A leucine on a helix of the Sphingobacterium endonuclease lay at the centre of this site, enclosed by side chains from helices 1 and 4 of an 81-residue minibinder. All structures and changes in binding described here were computed, and none was checked by measurement.

Target sequence: MEKYTVYIVTDSNRTYLETGICTDINMRLAEIKDASSILFAGTARLNNMVYTEIFDNKEQAETRQQQLKHFTRMQRERLVRSKNPNWLNLTMAPAPMSNKKVVVYA

Starting binder: NPLSEEEREALDEELRELFQRARRHLRKVGKLDVYREIYRAYEGGDDKLLLEVIAREAAKGSVFLEVFYNEVERILAARNQ

In silico complex, binder last:
Amino acid sequence: MEKYTVYIVTDSNRTYLETGICTDINMRLAEIKDASSILFAGTARLNNMVYTEIFDNKEQAETRQQQLKHFTRMQRERLVRSKNPNWLNLTMAPAPMSNKKVVVYA
Amino acid sequence: NPLSEEEREALDEELRELFQRARRHLRKVGKLDVYREIYRAYEGGDDKLLLEVIAREAAKGSVFLEVFYNEVERILAARNQ
Repeated sequence: MEKYTVYIVTDSNRTYLETGICTDINMRLAEIKDASSILFAGTARLNNMVYTEIFDNKEQAETRQQQLKHFTRMQRERLVRSKNPNWLNLTMAPAPMSNKKVVVYA
Repeated sequence: NPLSEEEREALDEELRELFQRARRHLRKVGKLDVYREIYRAYEGGDDKLLLEVIAREAAKGSVFLEVFYNEVERILAARNQ
């Protein structure tokens, strides 16, 4: 069963809140950073994935993403804060470690 | 606050540079035909059409064009304040 993630990415200053769809948020943020570096001579402007919603159906994800594209910036900000009040980058999951360590998410 | 002449000129140059970098990349990946379609819309001066063309091409699965769309949209919005 394929999973589709509707996401919001932002810059360091939380000025821009851009939406998209992917199947792998880690790969997608890397792709966005790479595209940004090409377009801005090495500056990865959009660099934090701060919101996700997961769907089993591509059409449902597409409908939701279109809905989010029509949100104002304020509406997108409220949505992010409802699930991620600390604005954590959701792609910063720790690497698997040996069984001797406990990894704390940042 | 309304844009100063210097701010407007900076946005126009930012947009030109963005298109130059997009052309360079799209040429490298064998999609110069896509760039030319986008550029024709840009030359026409119809901001809505330009954004529609970029969005249509991005929807074919190009993350690069999604990022490009967002930046063009931002610059156009700032220029029209």

That leucine, target L39, was met by binder L18, R21, F64, V67 and F68. Further along helix 4, the binder's N70, E71 and R74 faced a more polar patch around target Y16, E18 and R45.

The first design, R21L/A22F/F68M, changed the surroundings of target L39: R21 had hydrogen-bonded to its backbone, A22 had grazed it and F68 had rested against it. The design ranked far lower than the start and had no reliable pose. Losing the hydrogen bond may have contributed, since leucine's side chain cannot form one.

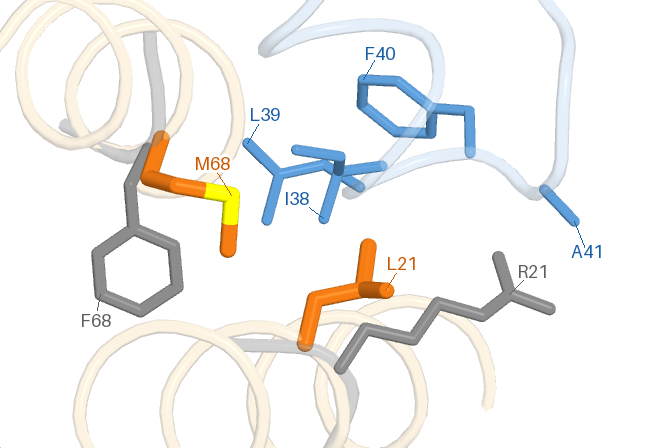
R21L and F68M are overlaid on the earlier pose near target L39 and A41, with old side chains gray, new ones orange and target residues blue. Dashes in these pictures mark polar contacts in a single prediction; only those that persist from model to model count as bonds in the text.

In E66Y/N70Y/E71D, binder E66 had skimmed target Y7 and R28, N70 had touched target E18, and E71 had met target F40 and salt-bridged to R45. The modelled interaction got weaker. In a shifted pose, the tyrosines hydrogen-bonded to the target's T19 backbone and E18, while D71 touched A41. These gains apparently did not repay the loss of the salt bridge and of binder R21's backbone bond.

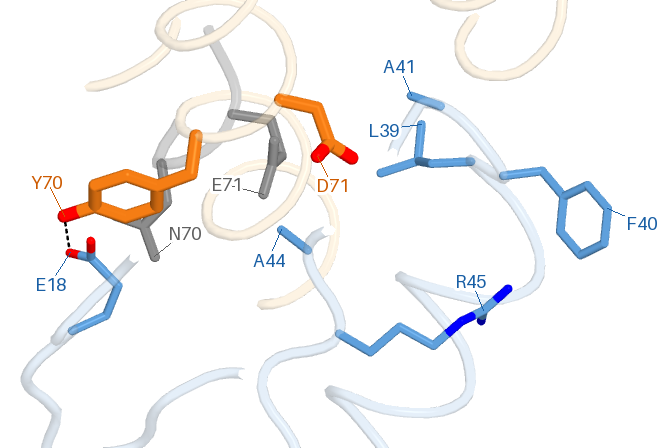
E71D and N70Y are shown with target E18, F40, A41 and R45.

V67S/N70H/R74K replaced a valine lying against target A35 and L39, along with the residues touching target E18 and Y16. It was predicted to weaken binding greatly, and no dependable pose emerged. Serine probably covered the nonpolar patch poorly, although it was not tested alone.

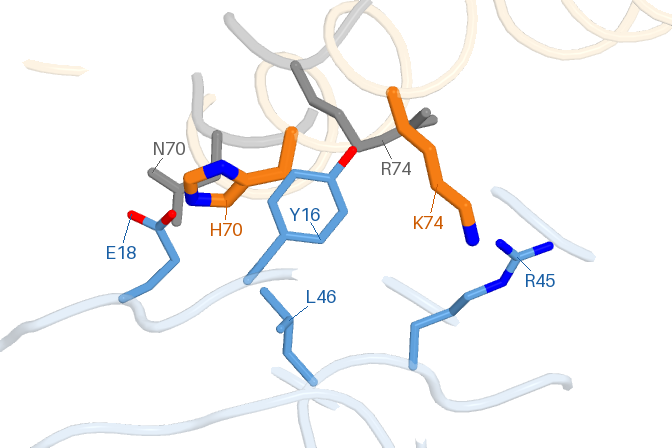
R74K and N70H appear beside target Y16, E18 and R45.

D12N/G44A/I75L altered positions in helices 1, 2 and 4 that had no lasting contact with the target. It outperformed the start in silico and became the working design. The new residues made no lasting contact either, so direct contacts did not explain the gain; alanine and leucine may have steadied their helices. In this model, binder N70 hydrogen-bonded to target E18, and binder R74 salt-bridged to it.

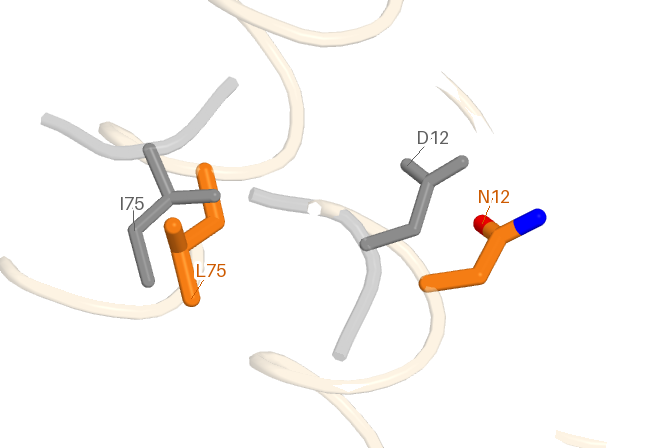
D12N and I75L are shown, with no target residue near enough to draw.

Next came V63M/E71D/R74H. V63 had nestled among target R28, E31 and I32, while E71 and R74 had paired with target R45 and E18. The swaps were expected to reduce affinity sharply, and the binder could not be placed with confidence. Crowding at 63 and disrupted charge pairs were both plausible causes.

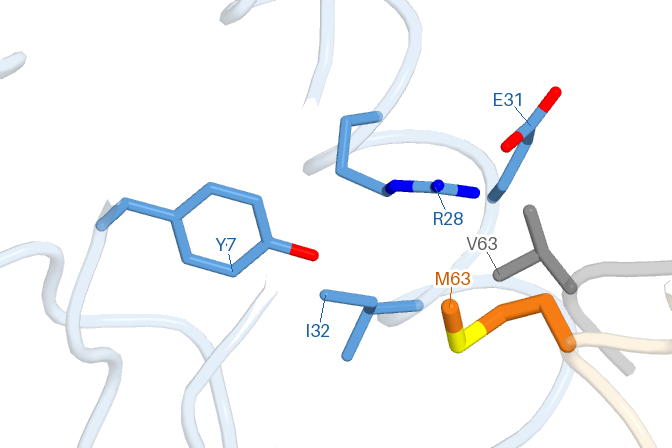
V63M is shown among target Y7, R28, E31 and I32.

F64H/E66R/V67I changed the ring covering target A35, I38 and L39, a glutamate with no stable partner, and the valine on target A35 and L39. The modelled interaction got much weaker, with no convincing pose. Histidine was perhaps too polar for that surface, or isoleucine too large for the valine's space.

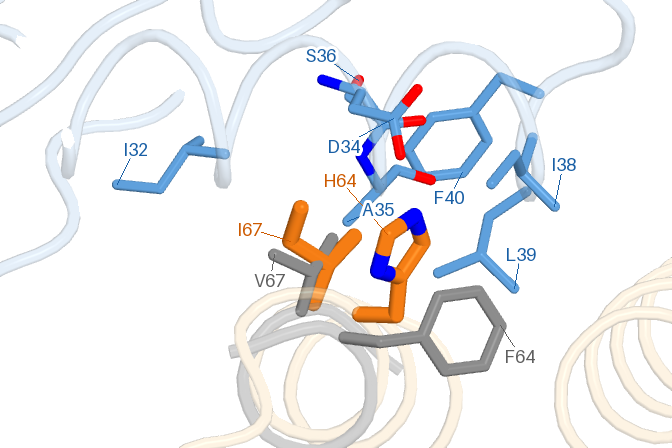
F64H and V67I are superimposed on the earlier pose beside target A35, I38 and L39.

In H25N/V67K/N70I, the old residues had touched target I38, the A35 and L39 patch, and E18, respectively. The design ranked far lower and lacked a credible pose. Burying a lysine's charge was a likely cost, and isoleucine could not keep the hydrogen bond to target E18.

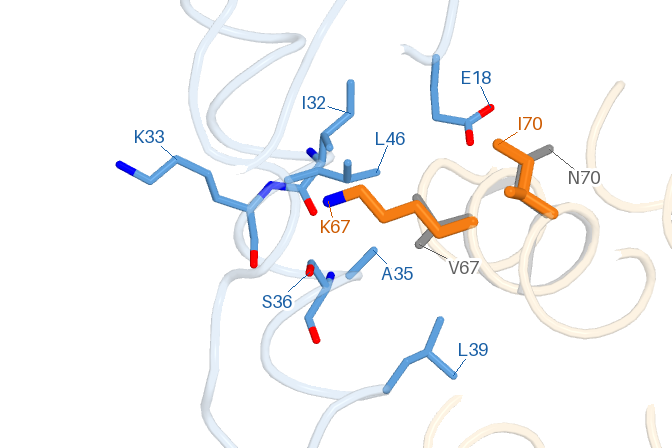
V67K and N70I are overlaid on the earlier pose with target E18, A35 and L39.

R21Y/V67I/E71V exchanged the arginine bonded to the backbone of target L39, the valine beside that leucine and the glutamate paired with target R45. It underperformed badly in silico, leaving the pose unresolved. Giving up polar anchors on both helices may have been responsible.

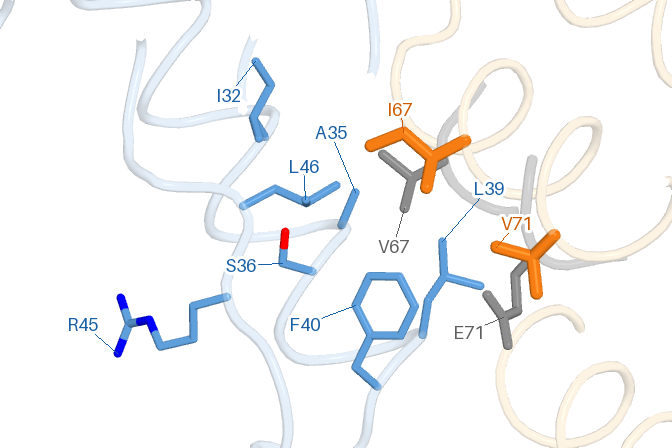
V67I and E71V appear with target A35, L39, F40 and R45.

L18A/N70A/E71P replaced a leucine touching target L39 and the partners of target E18 and R45. It was predicted to weaken binding. A18 only brushed target L39, while A70 met target Y16 and E18 and P71 met Y16 and F40. A new salt bridge from binder E66 to target R28 seemingly did not offset thinner packing, lost polar bonds or proline's strain on the helix.

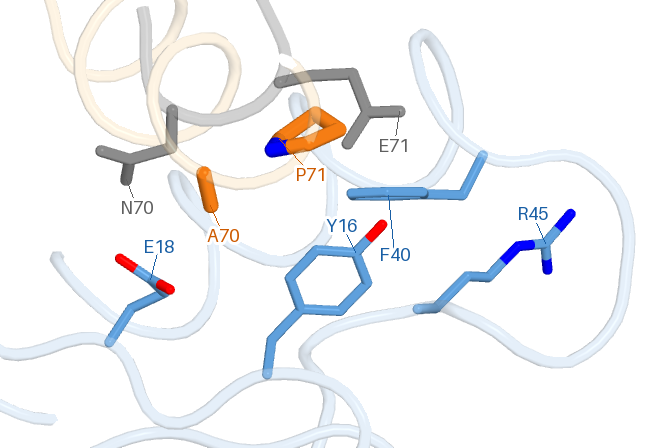
N70A and E71P are shown against target Y16, E18, F40 and R45.

H25M/V63F/E71V involved the histidine on target I38, the valine by target I32 and the glutamate on target F40 and R45. The design ranked far lower, and its placement was uncertain. A phenyl ring may have been too bulky at 63, and valine could not preserve the salt bridge.

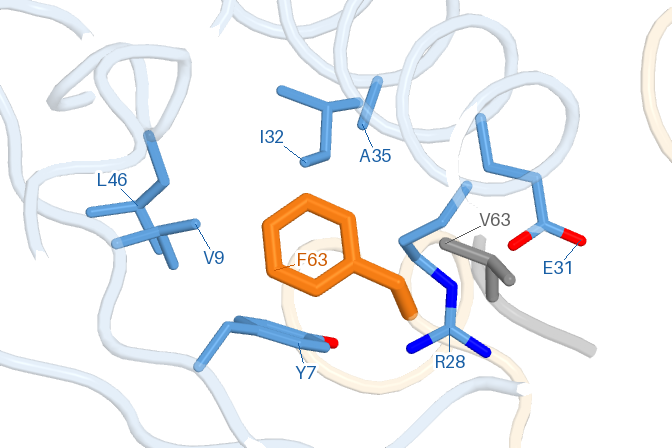
V63F is shown near target R28, E31, I32 and A35.

In V63R/F64M/N70H, V63 and F64 had lain along the target helix from R28 to L39, and N70 had bonded to target E18. A large reduction in affinity was expected, with no trustworthy pose. Arginine plausibly crowded the helix near like-charged target R28, while methionine lacked the ring's broad face.

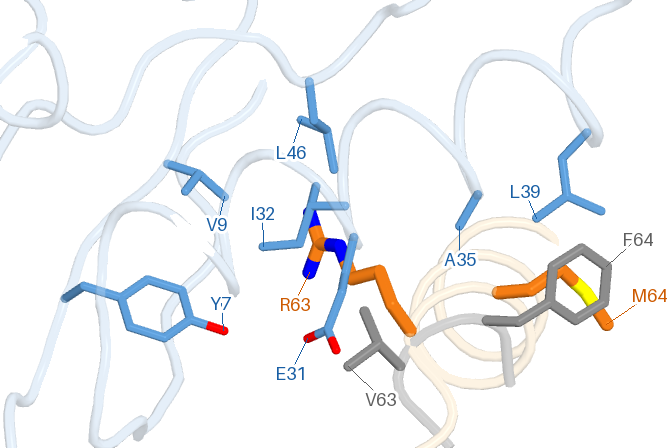
V63R and F64M are laid onto the earlier pose by target E31, I32, A35 and L39.

L3P/L11I/E71Q changed a loop residue and a helix 1 residue, neither in steady contact, and the glutamate that had touched target F40 and paired with R45. It was predicted to strengthen binding greatly and became the working design. Q71 gave up the salt bridge but kept target F40, reached Y16 and hydrogen-bonded to E18. A neutral amide able to donate a hydrogen bond probably suited that acidic neighbour better. P3 and I11 stayed off the interface, though indirect help could not be excluded.

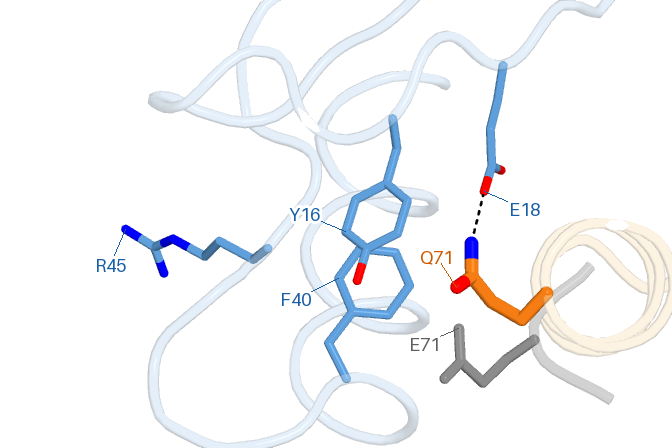
E71Q is shown with target Y16, E18, F40 and R45.

F64Y/F68R/N70E replaced both phenylalanines on target L39 and the asparagine bonded to target E18. The modelled interaction got far weaker, and no clear pose was found. Polar groups likely disturbed the nonpolar cover around the leucine.

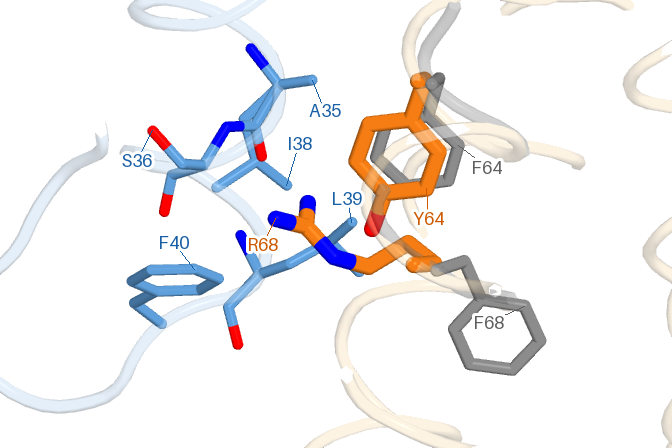
F64Y and F68R are overlaid on the earlier pose near target A35, I38 and L39.

In R21V/H25V/V63E, the old residues had met target L39 and A41, I38, and the R28, E31 and I32 cluster, respectively. The design underperformed by a wide margin in silico, without a reliable pose. Valine could not supply the bond to the target backbone, and glutamate may have been repelled by target E31.

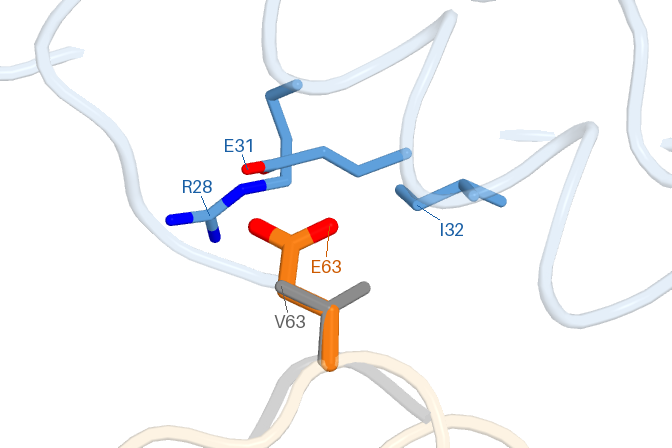
V63E is superimposed on the earlier pose among target R28, E31 and I32.

S4D/H25K/N70D changed a loop serine with no steady contact, the histidine on target I38 and the asparagine bonded to target E18. Predicted binding was essentially unchanged, and the swaps were not kept. K25 still lay on target I38. D70 sat near like-charged target E18 but salt-bridged to target K69, effects that may have cancelled.

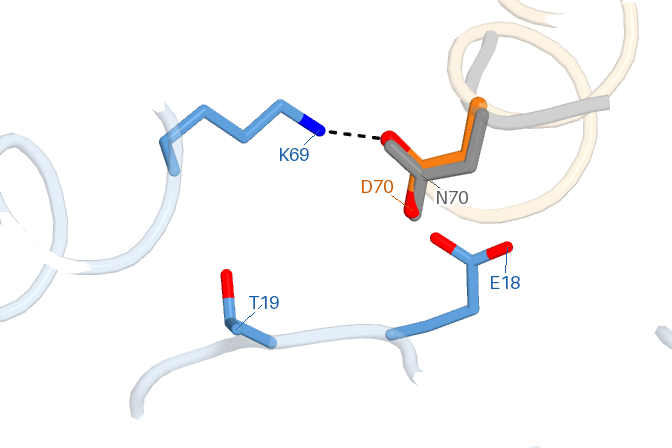
N70D appears with target E18, T19 and K69.

R21L/F64I/Q71M replaced the arginine and a ring flanking target L39, plus the glutamine on target Y16, E18 and F40. It was expected to reduce affinity steeply, and the pose was undetermined. Nonpolar side chains presumably forfeited the hydrogen bonds from 21 and 71.

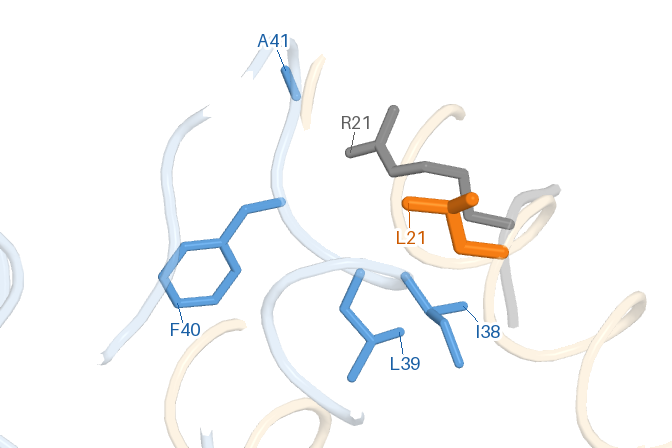
R21L is laid onto the earlier pose beside target I38, L39, F40 and A41.

In R21D/N70H/R74M, the old residues had hydrogen-bonded to the target's L39 backbone, E18 and Y16, respectively. The design ranked far lower. The pose moved: D21 bonded to the backbone of target F40, H70 lay against target Y16, E18 and L46, and M74 touched Y16. Binder Q71 slid from target F40 to L39. The added packing apparently could not replace the original hydrogen bonds.

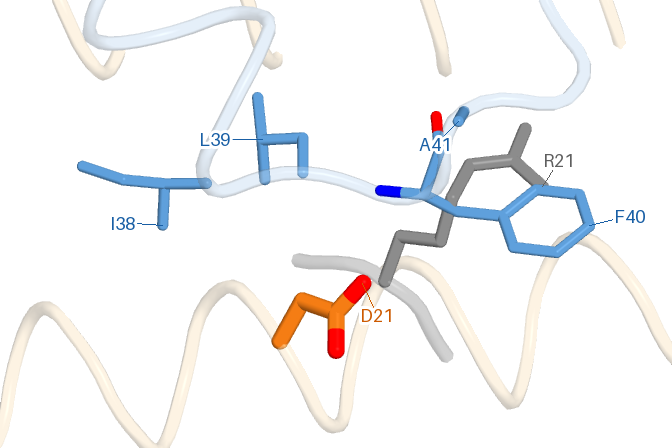
R21D is shown with target I38, L39, F40 and A41.

The best design overall combined D12N/G44A/I75L with L3P/L11I/E71Q. It ranked far higher than the start and had a confidently predicted interface.

Final binder: NPPSEEEREAINEELRELFQRARRHLRKVGKLDVYREIYRAYEAGDDKLLLEVIAREAAKGSVFLEVFYNQVERLLAARNQ

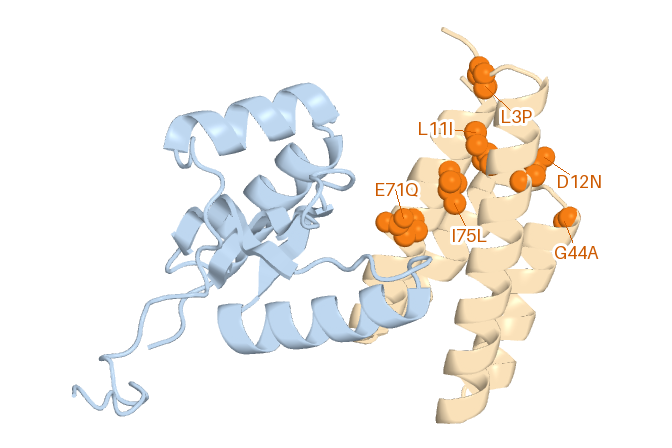
The final complex shows the target in pale blue, the binder in pale orange and side chains changed from the start as orange spheres.

The predictions favored a nonpolar cover for target A35, I38 and L39, built from binder L18, F64, V67 and F68, with R21 bonding to the backbone of target L39. A compact valine at 63 fitted against target R28, E31 and I32, and either histidine or lysine at 25 reached target I38. At the polar patch, they favored neutral amides at 70 and 71 bonding to target E18, with R74 bonding to target Y16; aspartate at 70 appeared tolerable when paired with target K69.

They disfavored designs that enlarged or charged position 63, put polar groups at 64, 67 or 68, or replaced R21, and even V67I appeared only in designs that ranked far lower. Because the swaps always came in groups, these cautions applied more firmly to the combinations than to any single side chain.